# Minibinder mutations against a Paraburkholderia cytochrome P460 family protein

Target (possibly one domain of the protein): MVLLLSAASQAAIAGGESPIYGVTIPQGYREWQMIAPAAEAAPLDELRVVLGNPLAIKAIKNATQPFPDGTILVKLAYKKKQSDDFAPATVPGEPTTVQVMVKDSRRYASTGGWGFGRFINGVPADLAQHQTCFACHAARVKDRDYVFTRYAP

Starting binder, 66 residues: GEISEEEFEEALEELRSELKKRGVEISEADVRKLLKAYLEFLEEHGLEIENSMAILAKSYAETAGQ

Here is the predicted structure of the unmutated complex.
């Protein structure tokens, strides 16, 4: 289905589907459980947290691979910011991206069963950025069903 | 089509340079895996390289940092 080419182009872009994969930001994902946090040093200087829907949480706790169809992972990324309240603490600053992975083995057979979405201020990033997603995962974590994150106890 | 070995090595050198600019440490073997996977993805989906290796390097730095 295919009508994102028409008069709704701005609305589809603003809250729409990722190029190539058709992935959207999942409704209610901010209520999902945390899988793990992560921090990346300069120059990117980000704090990140990965959330998972119930299927994702069950699978990652049980080390189930491949992840079952219906698994959704969401990564929230933020710039690092020195805490205004306690100088030694680093806390989230401005949000940078929301990144989504959706497992659907039929739909995404060519990319290990995963569809990808990268969003900036709720808007899908462009085609060029979405062309890179799978390669980055395949290069490093093909043997972990293309998933970098590990469950933080 | 397919790209020549010379074109592949040129893209690889550009990718390596872009990764170095971003402070990304990556082995020669892994840089080759990354470029190979990217080019195979483009070919499988009938897509063309529209930008330099900078976008791939940026995406890798963001993704591999988890």
């Amino acid at each position: 289905m295919v009508l994102l080419l028409s008069a709704a182009s701005q609305a589809a872009i603003a809250g729409g589907e990722s190029p190539i994969y058709g992935v959207t930001i999942p409704q209610g994902y901010r209520e999902w459980q945390m899988i793990a946090p992560a921090a990346e040093a300069a120059p990117l200087d980000e704090l990140r947290v990965v959330l998972g829907n119930p299927l994702a949480i069950k699978a990652i706790k049980n080390a189930t691979q491949p992840f079952p169809d219906g698994t959704i992972l969401v990564k929230l990324a933020y710039k690092k910011k020195q805490s205004d309240d306690f100088a030694p603490a680093t806390v989230p600053g401005e949000p940078t991206t929301v990144q989504v992975m959706v497992k659907d083995s039929r739909r995404y057979a060519s990319t290990g069963g995963w569809g990808f979405g990268r969003f900036i201020n709720g808007v899908p990033a462009d085609l060029a950025q979405h062309q890179t997603c799978f390669a980055c995962h395949a290069a490093r974590v093909k043997d972990r069903d293309y998933v970098f994150t590990r469950y933080a106890p | 089509g397919e790209i020549s070995e010379e074109e592949f090595e040129e893209a690889l050198e550009e990718l390596r340079s872009e990764l170095k600019k971003r402070g990304v440490e990556i082995s020669e073997a892994d840089v080759r895996k990354l470029l190979k996977a990217y080019l195979e993805f483009l070919e499988e989906h009938g897509l063309e390289i529209e930008n330099s290796m900078a976008i791939l390097a940026k995406s890798y730095a963001e993704t591999a940092g988890q």

The site centred on the target's helical residues from Ala128 to Arg140, which met binder helices 2 and 3. Helix 2 also reached target loop residues Ile20 and Tyr21, while helix 3 extended to target Leu44, Arg48, Arg118 and Phe148.

All structures and outcomes here were computed predictions, untested by experiment. Each mutant was made from, and compared with, the best design so far, called the reference.

## 1. T63L

Binder Thr63, in helix 3, lay against target Cys136, His137 and Phe148. In terms of predicted binding, T63L was a step backward from the reference. Leucine kept only Cys136, and binder Gly65 lost its backbone hydrogen bond to target Arg48. The larger side chain probably did not fit.

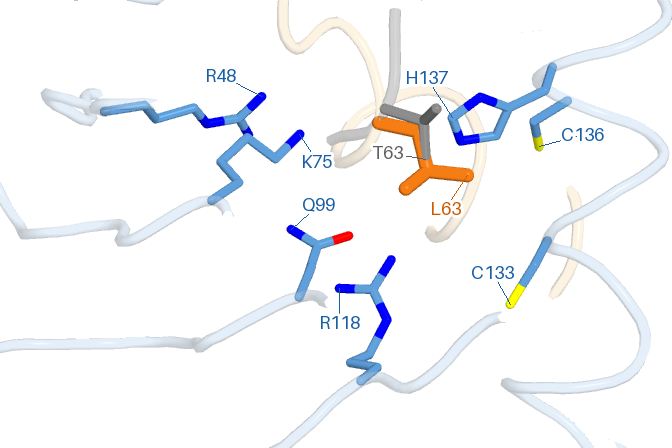
T63L, with the old side chain gray, the new one orange, and target residues including Cys136 and His137 blue. These views use one predicted model apiece and draw its polar contacts as dashes; the text goes by what most predictions agree on, which may be fewer bonds.

## 2. A37L/A64I

Binder Ala37 (helix 2) touched target Ala135, and Ala64 (helix 3) touched target Phe148. On this prediction, A37L/A64I would make binding stronger, and it became the reference. Leu37 spanned target Ala135, Ala138 and Ala139, while Ile64 only grazed target Arg140 and Phe148. Leucine plausibly covered the nonpolar alanine patch better, though this mutant did not separate the mutations.

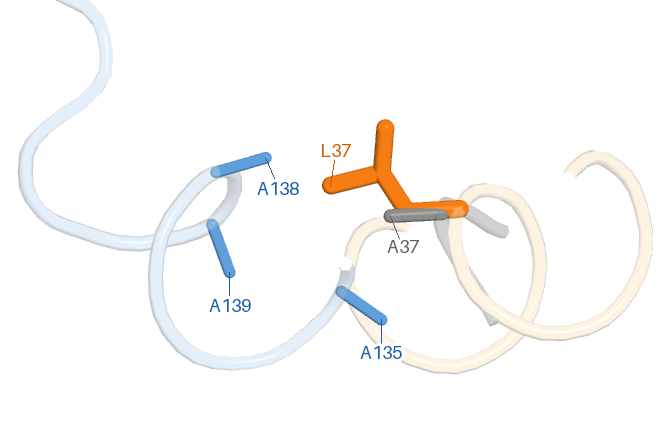
A37L beside target Ala135, Ala138 and Ala139.

## 3. L34W/L42N

In binder helix 2, Leu34 contacted target Ala135 and Cys136, and Leu42 contacted target Gln131. One would expect L34W/L42N to bind far more weakly than the reference. Trp34 added target Ala139 and Asn42 hydrogen-bonded to Gln131, but binder Ile55 and Leu56 lost their hold on target Ala128, Gln129 and Thr132. The bulky tryptophan may have displaced helix 3.

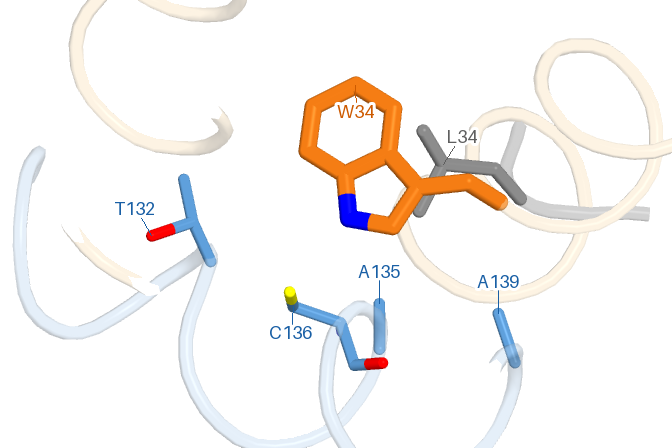
L34W with target Thr132, Ala135, Cys136 and Ala139.

## 4. L37I

Binder Leu37 covered the target's alanine patch. With L37I, binding was expected to stay level with the reference, so leucine was retained. Isoleucine covered the same patch and also reached target Phe134, suggesting that either branching pattern suited it.

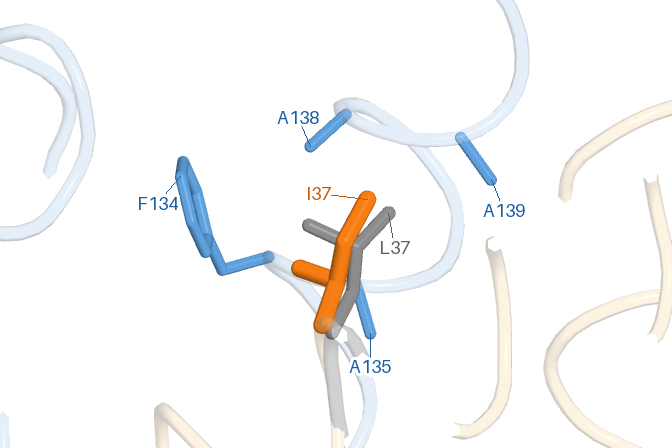
L37I with target Phe134, Ala135, Ala138 and Ala139.

## 5. L42F/E48N

Binder Leu42 rested on target Gln131, which binder loop residue Glu48 only brushed. The prediction flagged L42F/E48N for a possible large affinity loss. Phe42 still met Gln131, Asn48 made no lasting contact, and binder Phe41 lost target Phe134. The added ring may have disturbed its neighbour, but the contacts hardly explained so large a drop.

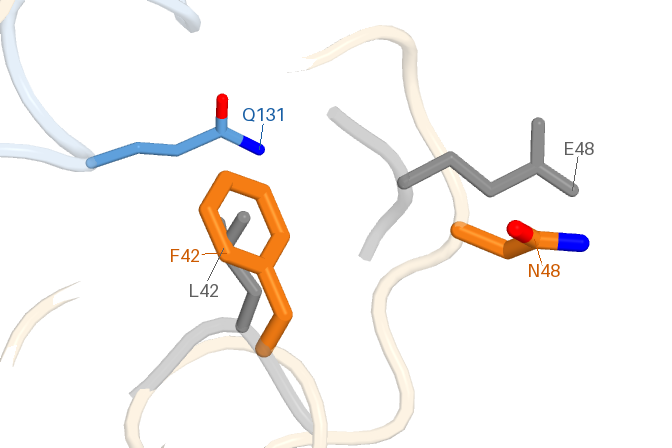
L42F/E48N near target Gln131.

## 6. F41V/L47F

Binder Phe41, in helix 2, sat among target Ile20, Tyr21, Thr111, Gln131 and Phe134, and binder loop residue Leu47 touched Gln131. For modelled binding, F41V/L47F was a setback. Phe47 added target Ile20 and Leu127, but Val41 kept only Phe134, and binder His45 lost its hydrogen bond to target Ser110. Valine probably left much of the ring's space empty.

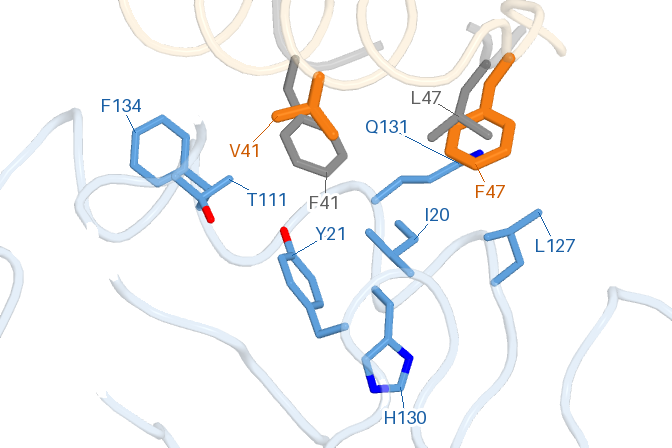
F41V/L47F with target Ile20, Tyr21, Leu127, Gln131 and Phe134.

## 7. L42K

Binder Leu42 leaned on target Gln131. As predicted, L42K would make binding no different, and the reference stood. Lysine preserved that contact and added a hydrogen bond to Gln131, perhaps worth little in competition with water.

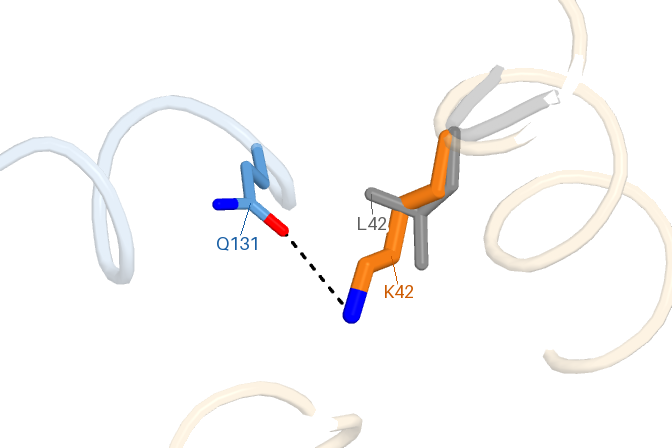
L42K beside target Gln131.

## 8. Y38E/L47W

Binder Tyr38, in helix 2, lay over target Gln131 and Thr132, and binder Leu47 also met Gln131. The Y38E/L47W mutant was expected to bind much more weakly than the reference. It could not be placed reliably on the target, leaving its contacts unknown. Trading a ring for a charge, crowding by tryptophan, or both could have been responsible.

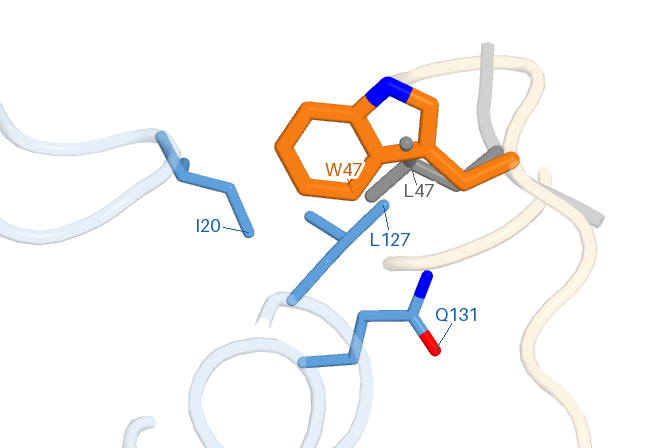
L47W, superimposed on the earlier design's pose, with target Ile20, Leu127 and Gln131.

## 9. L37A/T63S

Binder Leu37 covered the target's alanine patch, while Thr63 met target Cys136, His137 and Phe148. With L37A/T63S, binding was expected to decrease relative to the reference. Ala37 kept only target Ala135, Ser63 kept only Phe148, and binder Lys33 lost its packing against target Ala139. Uncovering the patch was a likely cause, though serine may have contributed.

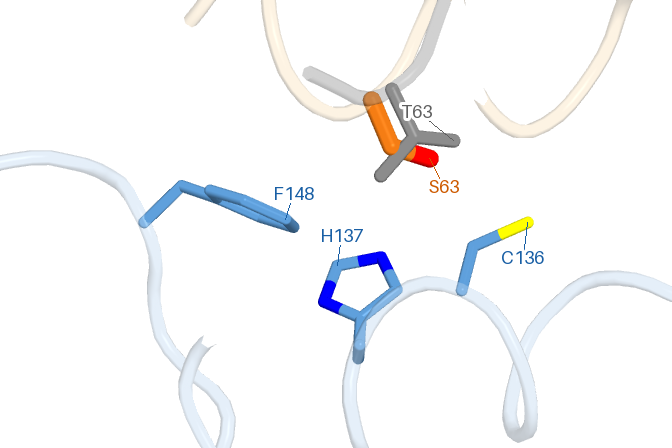
T63S with target Cys136, His137 and Phe148.

## 10. F41L/E44D

Binder Phe41 bridged the target's central helix and nearby loops, while Glu44, also in helix 2, skimmed target Ser110. F41L/E44D was flagged for a possible loss of predicted affinity. Asp44 likewise skimmed Ser110, but Leu41 lost target Ile20, Tyr21 and Thr111, and binder His45 lost its bond to Ser110. Leucine apparently lacked the ring's reach.

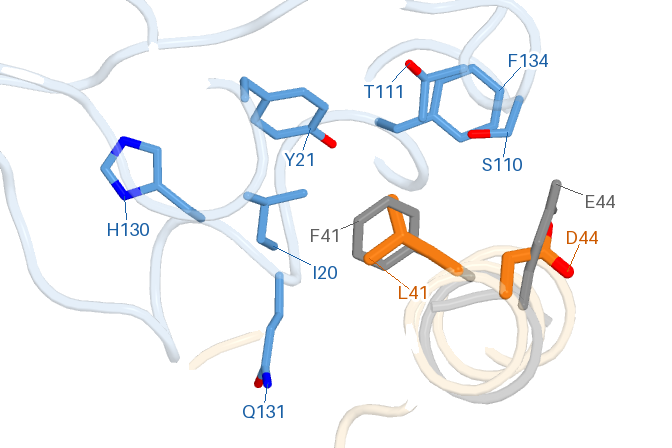
F41L/E44D with target Ile20, Tyr21, Ser110, Thr111 and Phe134.

## 11. L42H/S59N

Binder Leu42 touched target Gln131, and Ser59, in helix 3, hydrogen-bonded to target Thr132. In terms of computed binding, L42H/S59N was neither a gain nor a loss, and it was not kept. His42 hydrogen-bonded to Gln131, and Asn59 to target Arg118, Gln129 and Thr132. Binder Glu62 gained a bond to target Gln99 but neared target Glu46. That repulsion, or the cost of shedding water, may have offset the new bonds.

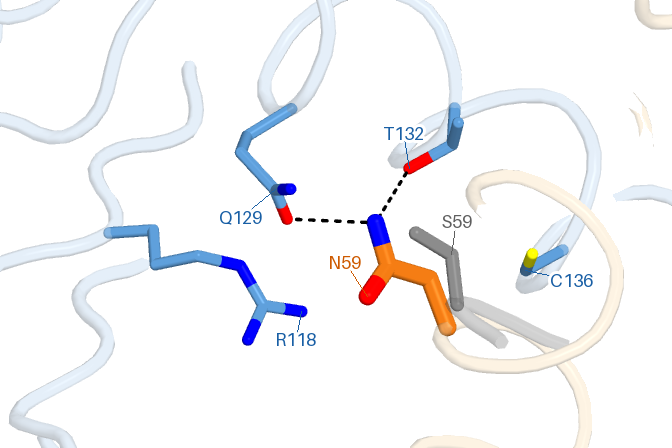
S59N with target Arg118, Gln129 and Thr132.

## 12. Y38R/E62L

Binder Tyr38 covered target Gln131 and Thr132. Binder Glu62 touched target Leu44 and formed a salt bridge with target Arg118 and a backbone hydrogen bond to target Arg48. On this prediction, Y38R/E62L would make binding far weaker. Arg38 lost Gln131, and Leu62 lost the salt bridge while keeping the other contacts and adding a backbone bond to target Lys75. Either loss could have mattered.

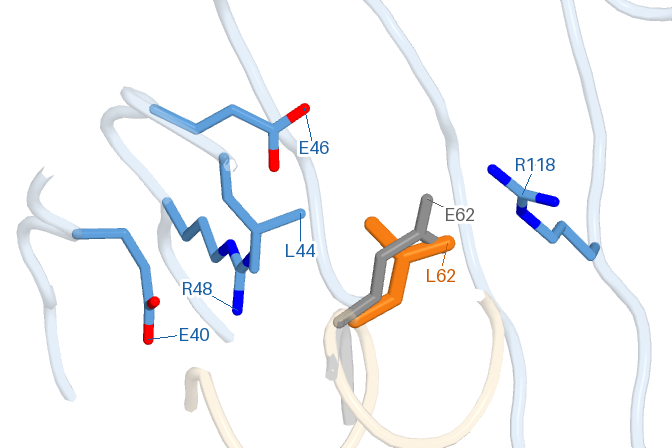
E62L with target Leu44, Glu46, Arg48 and Arg118.

## 13. L37Q

Binder Leu37 lay across target Ala135, Ala138 and Ala139. One would expect L37Q to bind more weakly than the reference. Glutamine lost Ala139, and its polar amide was probably a poor match for a surface of methyl groups.

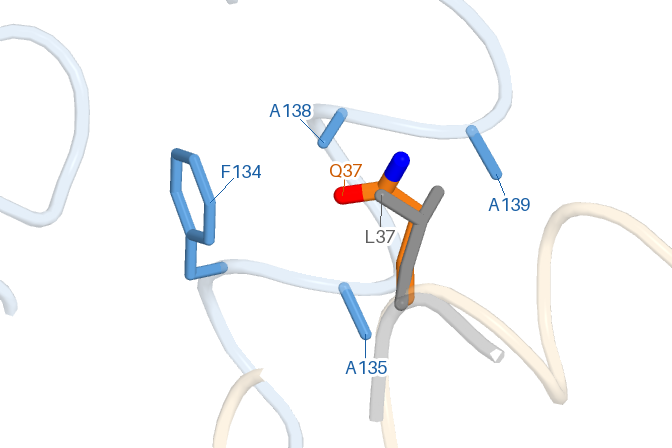
L37Q with target Ala135, Ala138 and Ala139.

## 14. L37F/L56K

Binder Leu37 occupied the target's alanine patch, and Leu56, in helix 3, touched target Thr132. With L37F/L56K, binding was expected to fall sharply. No dependable binding arrangement emerged, so contacts offered no explanation. An oversized ring or a buried lysine charge were both possible causes.

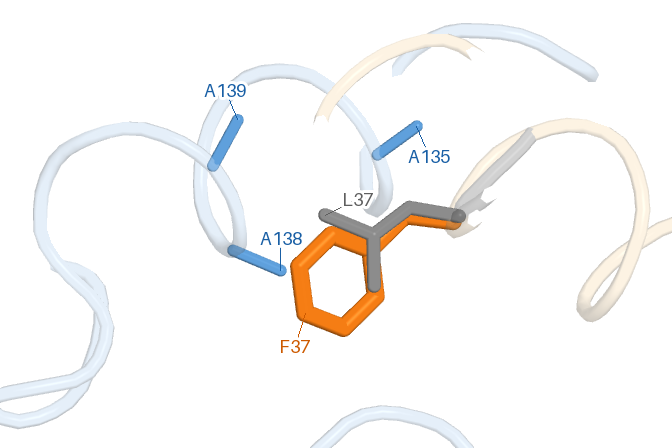
L37F with target Ala135, Ala138 and Ala139.

## 15. F41Y/I55V

Binder Phe41 reached target Ile20 and its neighbours, while Ile55, in helix 3, met target Ala128 and Gln129. The prediction flagged F41Y/I55V for a possible affinity loss. Val55 kept its partners. Tyr41 hydrogen-bonded to target Tyr21 but lost Ile20, and binder Leu42 left target Gln131. The hydroxyl may have shifted the ring, though a cost from valine could not be excluded.

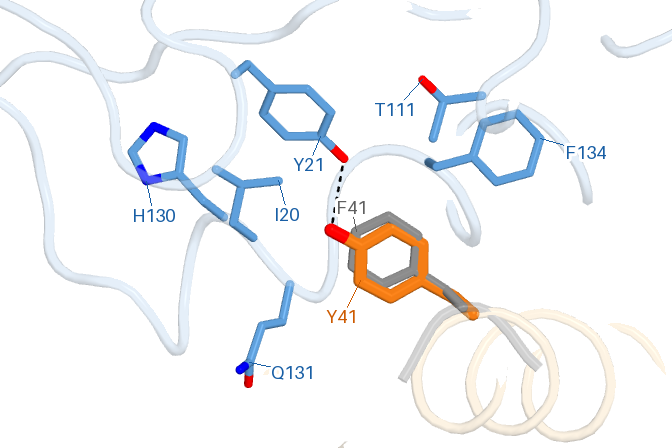
F41Y with target Ile20, Tyr21, Thr111, Gln131 and Phe134.

## 16. L42Y/I55L

Binder Leu42 contacted target Gln131, and Ile55 contacted target Ala128 and Gln129. For predicted binding, L42Y/I55L was a step backward. Leu55 added target Thr132, but Tyr42 had no stable partner. Together with mutant 5, this hinted that large rings suited position 42 poorly, although neither was tried alone.

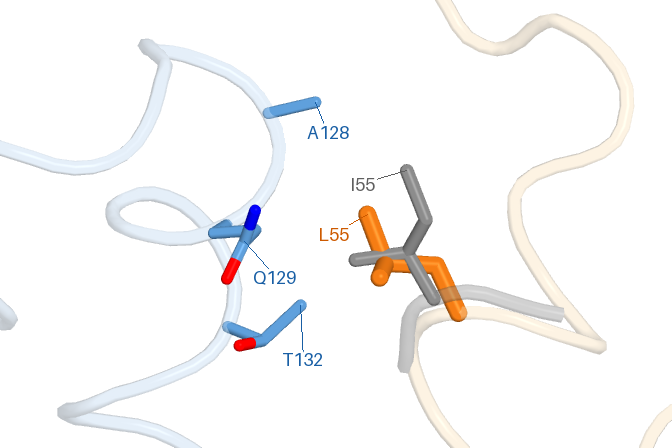
I55L with target Ala128, Gln129 and Thr132.

## 17. T63A

Binder Thr63 sat against target Cys136, His137 and Phe148. On this prediction, T63A would strengthen binding, and it became the reference. Ala63 touched only Phe148, but binder Arg22, Leu47 and Lys58 gained contacts with target Pro43, Leu127 and Leu44, respectively. A smaller side chain may have let the binder settle closer, consistent with leucine's poor showing here.

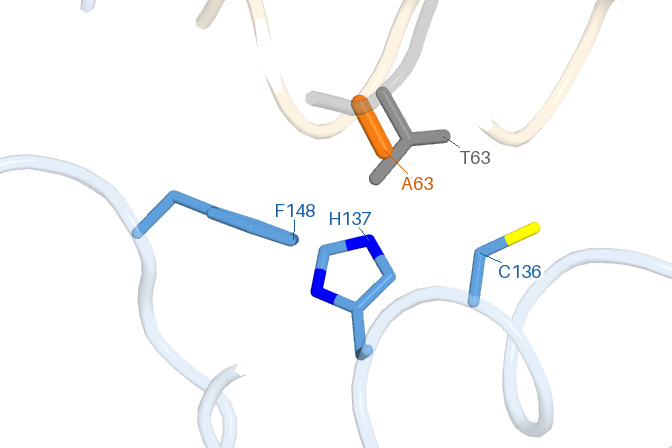
T63A with target Cys136, His137 and Phe148.

## 18. R22Y/L47F

Binder Arg22, in helix 1, now touched target Pro43, and Leu47 touched target Leu127 and Gln131. One would expect R22Y/L47F to bind more tightly than the reference, which it replaced. Keeping those contacts, Tyr22 added target Leu44 and Phe47 added target Ile20. Either ring may have helped by burying nonpolar loop surface, which also pointed to F41V as the likelier problem in mutant 6.

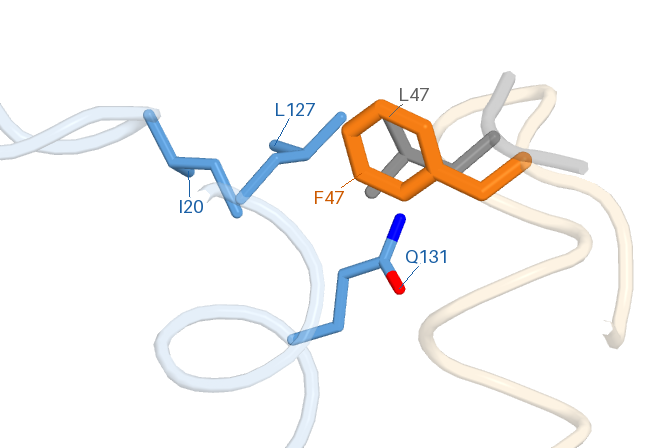
L47F with target Ile20, Leu127 and Gln131.

## 19. G23R/E50N

Binder loop residues Gly23 and Glu50 had no persistent target contacts. With G23R/E50N, binding was expected to stay level, and the reference was retained. Arg23 hydrogen-bonded to the backbone of target Ala42, Asn50 stayed free, and binder Tyr60 and Ile64 gained packing against target Arg140. These additions were perhaps too exposed to matter.

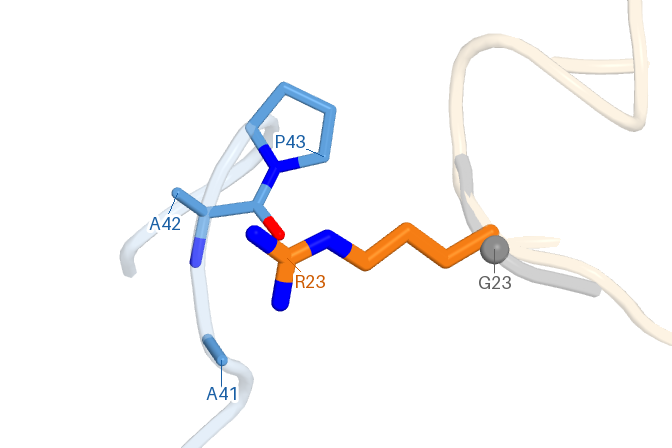
G23R with target Ala41, Ala42 and Pro43.

## Final design and what the target wants

The best design was mutant 18, which carried R22Y/A37L/L47F/T63A/A64I. It was predicted to bind far better than the start, with a confidently modelled interface.

Final binder: GEISEEEFEEALEELRSELKKYGVEISEADVRKLLKLYLEFLEEHGFEIENSMAILAKSYAEAIGQ

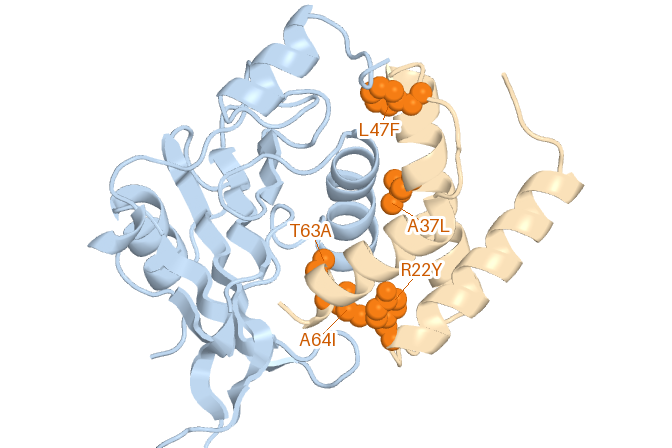
The final complex, with the target pale blue, the binder pale orange and side chains that differ from the start as orange spheres.

The predictions favored nonpolar side chains sized to each part of the site. Binder position 37 did best with leucine or isoleucine over the target's alanine patch, 41 with phenylalanine between the target's helix and loops, and 63 with a small alanine beside target Phe148. Binder Tyr22 and Phe47, favored as a pair, extended the interface over the target's loops.

Binder Leu34, Tyr38, Leu56 and the salt-bridging Glu62 looked worth keeping, although each was only changed alongside another residue. Position 42 tolerated lysine and, together with S59N, histidine. The predictions argued against bulk at 63 and a polar residue at 37 and, less directly, against smaller or hydroxyl-bearing residues at 41 and large rings at 34 or 42. Extra hydrogen bonds alone brought no predicted gain.